# Side-chain swaps in a minibinder against 4-oxalocrotonate tautomerase

The target is bacterial 4-oxalocrotonate tautomerase.

Target sequence: MITCREPRQDDTHPAATSQRRTQTMPFVQIHMWEGRSVEQKRKLTQAITDAMVEFADAKPDGLHVAISEYSRENWARAGVLGIDRKDA

Starting binder sequence: QNELIIILYDPDKGYAIGANEKGELVLQVPYPDSKAERTAQRIREAVEDILGKPVPARVEYANQ

Backbone model:
Amino acid sequence: MITCREPRQDDTHPAATSQRRTQTMPFVQIHMWEGRSVEQKRKLTQAITDAMVEFADAKPDGLHVAISEYSRENWARAGVLGIDRKDA
Amino acid sequence: QNELIIILYDPDKGYAIGANEKGELVLQVPYPDSKAERTAQRIREAVEDILGKPVPARVEYANQ
């Protein structure tokens, strides 16, 4: 356990950078273009959750999977926005 | 279409999932694991549904 100056229980956890790896509950971030249905996203997050339970011994109740969706004008690759690409 | 990205849960431990510009899904794990291929296929199926096209998938070991 970590107290305010113990690296393990402090701190201050507002900024307990030294302890960010002690938690067993990973946080998965998915970044994707908008336009997918809720059902498609449901299948994806379930598949990711199942993989994390299987590989990393994650507990489903503590596993967070977040989806960030972007319009094509808000995502660039090689400096070119998705709205400016003519043929994928 | 080809920039759908699935990202990461613990890259510092060598776990990563991503699709490249060819739409190829790569599941990276730190060490050989008999479940990795099956897990990659489960994720591939969900990604194929999202992309609406076949997606090849493969497993990579970060610590070869």

All structures and binding outcomes here are computed, not measured.

## L8->M

Swapping L8->M in the binder's first strand is predicted to leave binding unchanged. Leucine only grazes target F27, V28 and Q29, whereas flexible methionine settles against V28 and M52. Two salt bridges disappear elsewhere, perhaps offsetting the gain. The starting design remains the current lead.

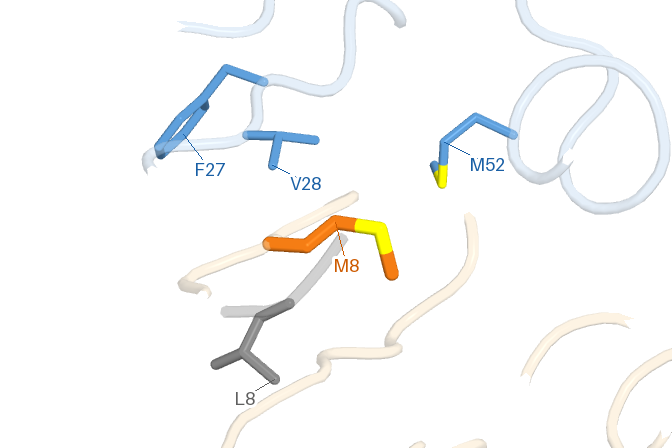
The L8->M swap, with the old side chain gray, the new one orange, and target F27, V28 and M52 blue. Here and below, any dashes link polar atoms that lie close in one sampled model; some don't hold up in repeat predictions, and the text doesn't count them.

## A46->V

With A46->V in the binder's helix, the predicted effect is neutral. Alanine touches target L44, and the larger valine also reaches K43. The pose shifts, trading contacts: binder I6 meets target I30 and I48, but binder D49 loses its salt bridge to target K43. Alanine stays.

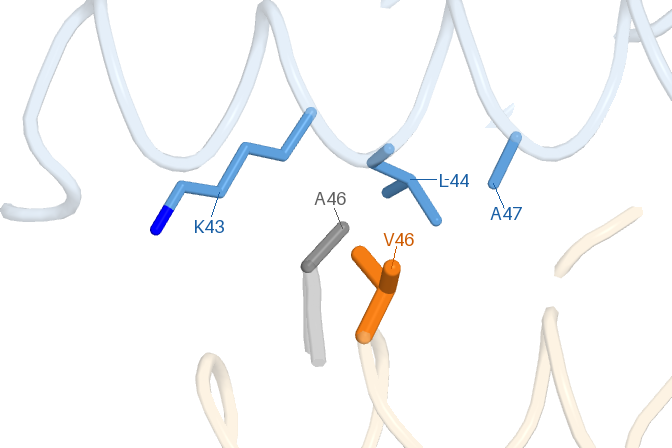
A46->V beside target K43, L44 and A47.

## L51->Q

Another helix swap, L51->Q, leaves the modelled interaction about as strong. Leucine merely brushes target R36 and glutamine finds no steady partner, suggesting that this position contributes little. The swap is not kept.

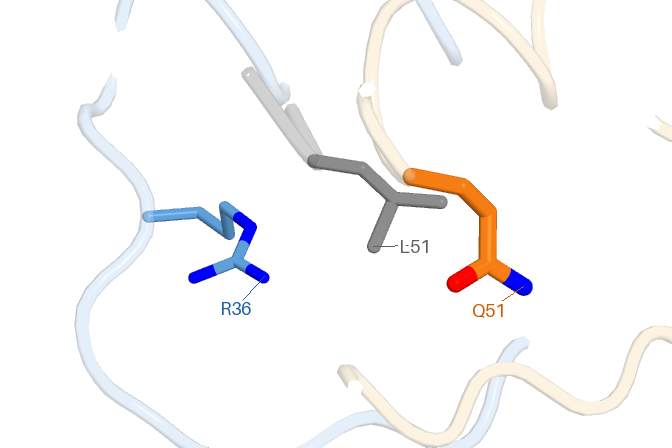
L51->Q with target R36.

## N2->M

The design carrying N2->M in the opening loop is expected to bind about as well as the current lead. A glancing contact with target A88 gives way to an equally faint one with W33, so the added hydrophobic surface seems little used. Asparagine is retained.

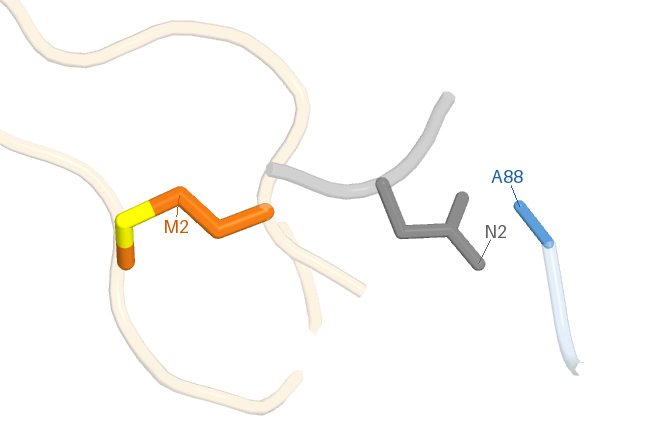
N2->M near target A88.

## L4->K

L4->K, in the first strand, is predicted to impair binding. Leucine lies lightly against target H31, M32 and W33, while the lysine design cannot be placed reliably. A charge may be unwelcome beside these largely nonpolar groups, though no dependable contacts confirm this. The swap is dropped.

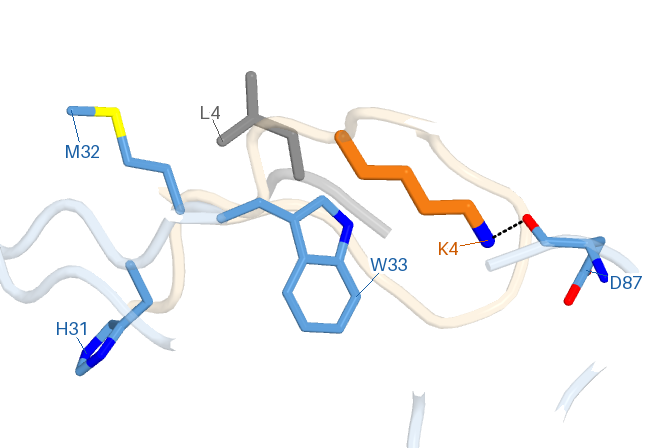
L4->K with target H31, M32, W33 and D87.

## K35->Y

For K35->Y in the helix, the predicted effect is negative. Lysine rests against target E54, but with tyrosine the binder's position becomes uncertain. Removing a positive charge beside an acidic residue is a plausible cause. The current lead stands.

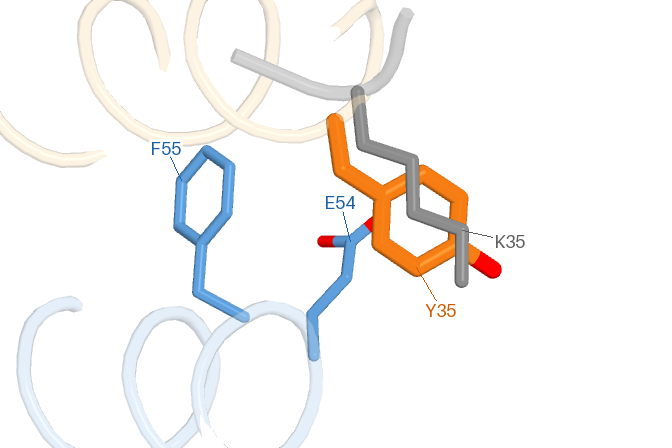
K35->Y laid onto the earlier design's pose, beside target E54 and F55.

## L8->A

Back in the first strand, L8->A is predicted to improve binding greatly. Where leucine skims target F27, V28 and Q29, alanine sits against V28. The pose shifts, and binder N2 and E3 both form hydrogen bonds to the backbone of target W33, although three salt bridges are lost.

Since the similarly bulky methionine does no better than leucine, a small side chain probably lets the binder and target strands align more closely. This design becomes the current lead.

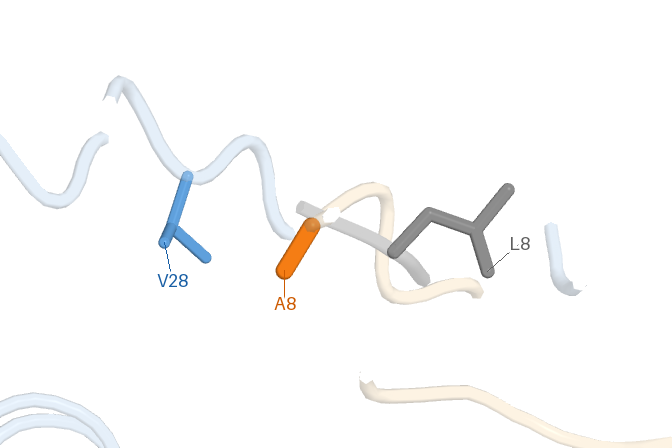
L8->A next to target V28.

## I43->L

The helix swap I43->L makes no appreciable difference to predicted binding. Isoleucine contacts target A47, and leucine adds I48 in a shifted pose. This nonpolar patch apparently accepts either shape, and isoleucine stays.

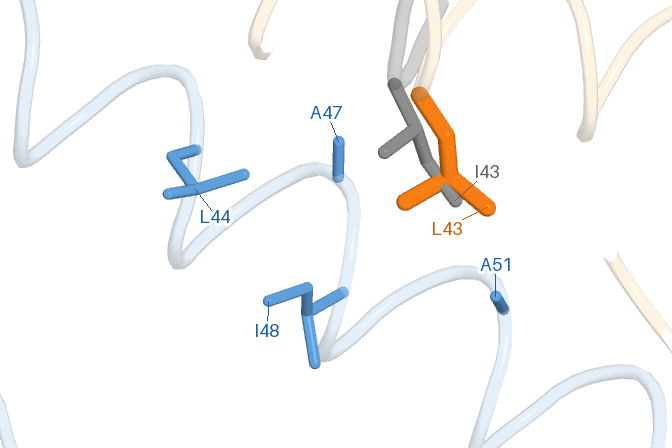
I43->L among target L44, A47, I48 and A51.

## A36->L

With A36->L in the helix, the modelled interaction gets much weaker. Alanine nestles against target F55, whereas leucine meets A56 as the pose shifts. Despite some new polar contacts, binder V29 leaves target F55 and binder N2 leaves target W33. The extra bulk seems to displace the binder, and the swap is discarded.

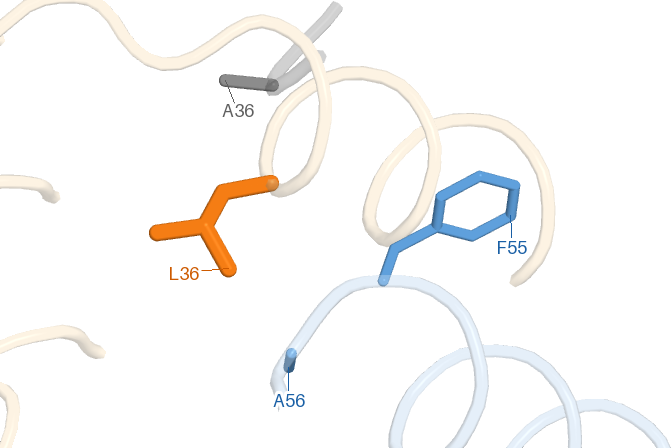
A36->L near target F55 and A56, with the old binder laid onto the new pose.

## D49->Y

Placing D49->Y late in the helix gives what is expected to be a far weaker binder. Aspartate's backbone forms a hydrogen bond to target Q40; tyrosine instead leans on Q40 and K43. The pose moves, breaking binder N2's hydrogen bond to target W33, so accommodating the ring may disturb distant contacts. Aspartate is kept.

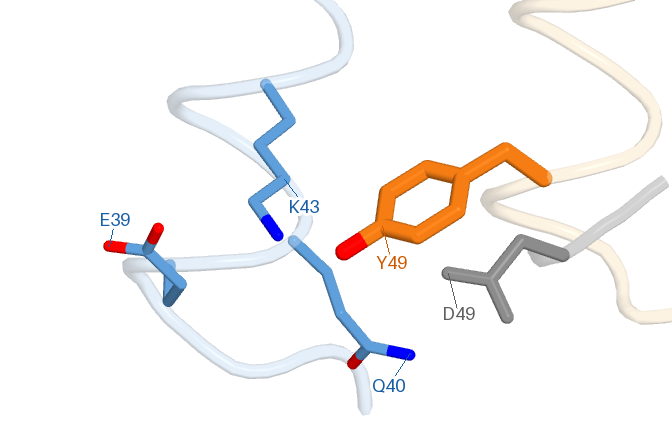
D49->Y beside target E39, Q40 and K43.

## E3->D

The predicted effect of E3->D, in the first strand, is strongly negative. Glutamate pairs its backbone with target W33, lies against W33 and W75, and forms salt bridges with R77 and R85. Aspartate exchanges all this for a salt bridge to target R36, and binder N2 also loses its hold. The charge is unchanged, so side-chain length or aspartate's poorer fit in strands probably matters. The current lead is unchanged.

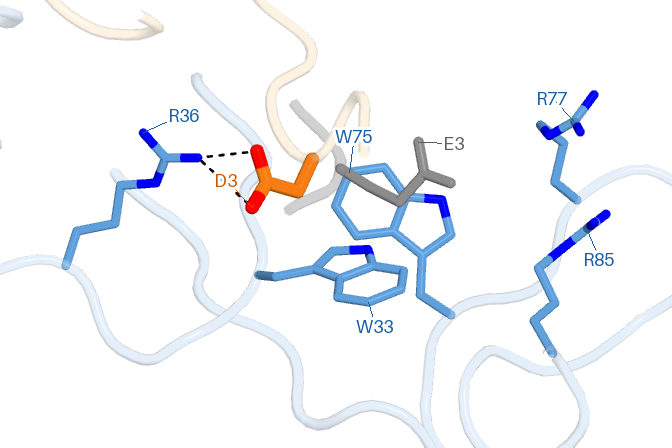
E3->D with target W33, R36, W75, R77 and R85.

## I6->Y

I6->Y, in the same strand, is predicted to impair binding severely. Isoleucine makes a nonpolar contact with target I48, while the tyrosine design has no reliable arrangement on the target. The large, polar-tipped ring may simply lack room. Isoleucine stays.

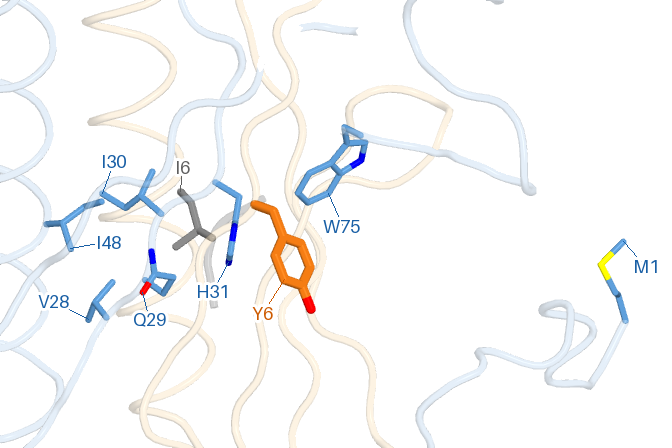
I6->Y among target residues including V28, I30 and I48.

## T39->H

With the helix swap T39->H, the modelled interaction gets stronger. Threonine touches target A51 and F55; histidine keeps both and extends to D50 and E54. Nearby, binder K35 gains contact with target E54. A polar aromatic ring plausibly suits this meeting of acidic and hydrophobic surfaces. The design, which also carries A8, becomes the current lead.

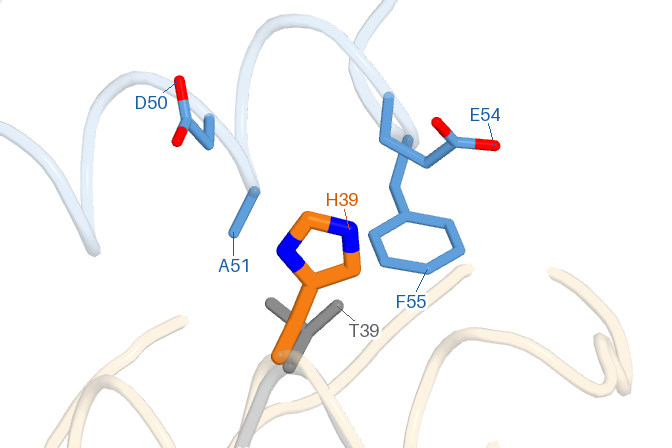
T39->H facing target D50, A51, E54 and F55.

## A19->F

The design with A19->F in the second strand is expected to be a stronger binder. Neither residue touches the target steadily, and the only new contact joins binder R42 to target Q46. The contacts do not readily explain the gain, though the ring might brace the binder's own fold. F19 joins the current lead.

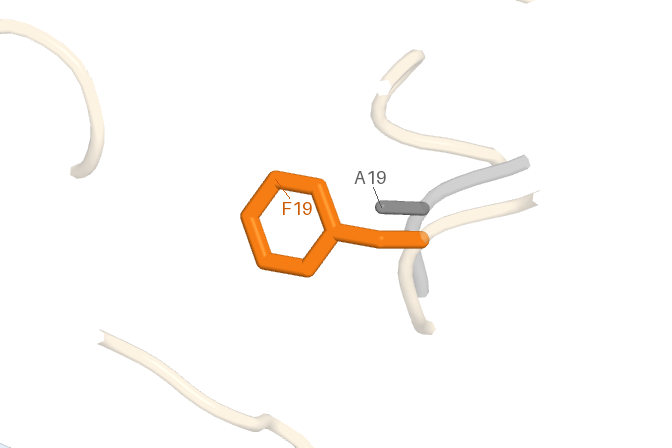
A19->F, with no target residue close enough to be drawn.

## E3->K

Reversing a first-strand charge with E3->K is predicted to impair binding. Lysine keeps the backbone bond to target W33 and the contacts with W33 and W75, but loses the R77 salt bridge and brings positive charge near target R77 and R85. Repulsion is a likely cost, and the surviving contacts may explain why it fares less badly than aspartate. Glutamate remains.

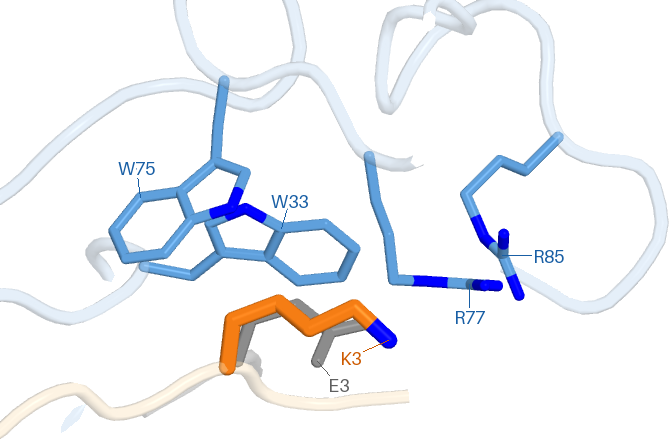
E3->K with target W33, W75, R77 and R85.

## I7->V

Shortening a first-strand side chain with I7->V has a neutral predicted effect. Both residues form a backbone hydrogen bond with target Q29, which should not depend on an extra methyl group. The swap is not adopted.

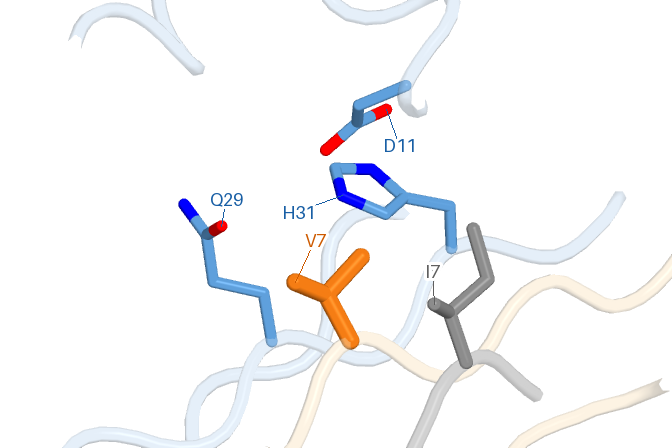
I7->V near target D11, Q29 and H31.

## The design with L8->A, A19->F and T39->H

The best design overall combines these three swaps and is expected to be a far stronger binder than the starting sequence. Its interface is modelled with confidence.

Final binder sequence: QNELIIIAYDPDKGYAIGFNEKGELVLQVPYPDSKAERHAQRIREAVEDILGKPVPARVEYANQ

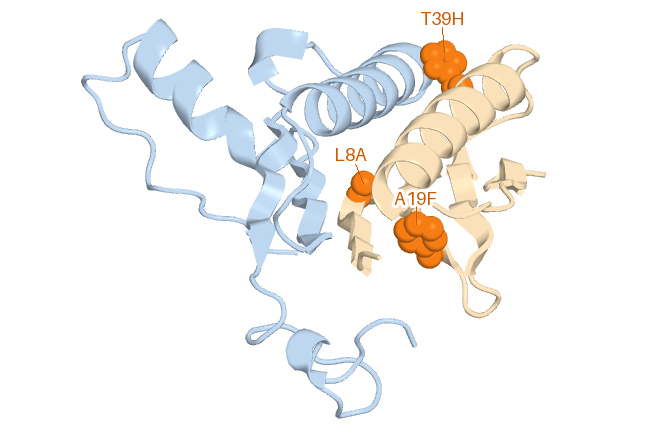
The whole final complex, with the target pale blue, the binder pale orange and the side chains that differ from the start as orange spheres.

## What the target wants from a binder

The predictions favor a strand and a helix working together. Binder E3, I5 and I7 pair their backbones with target W33, H31 and Q29. Along this binder strand, position 3 does best with glutamate, which reaches target W75 and R77. Positions 4 and 6 favor aliphatic side chains against target M32 and I48, and position 8 favors a small one against target V28.

On the binder's helix, the predictions favor lysine at 35 beside target E54, alanine at 36 against target F55, and histidine at 39 spanning both. Binder positions 43 and 46 tolerate modest aliphatic changes. Away from the interface, phenylalanine at 19 appears to help indirectly.

The changes to avoid in the binder are added bulk at 6, 8, 36 or 49, tyrosine at 35, lysine at 3 or 4, and a shortened acid at 3.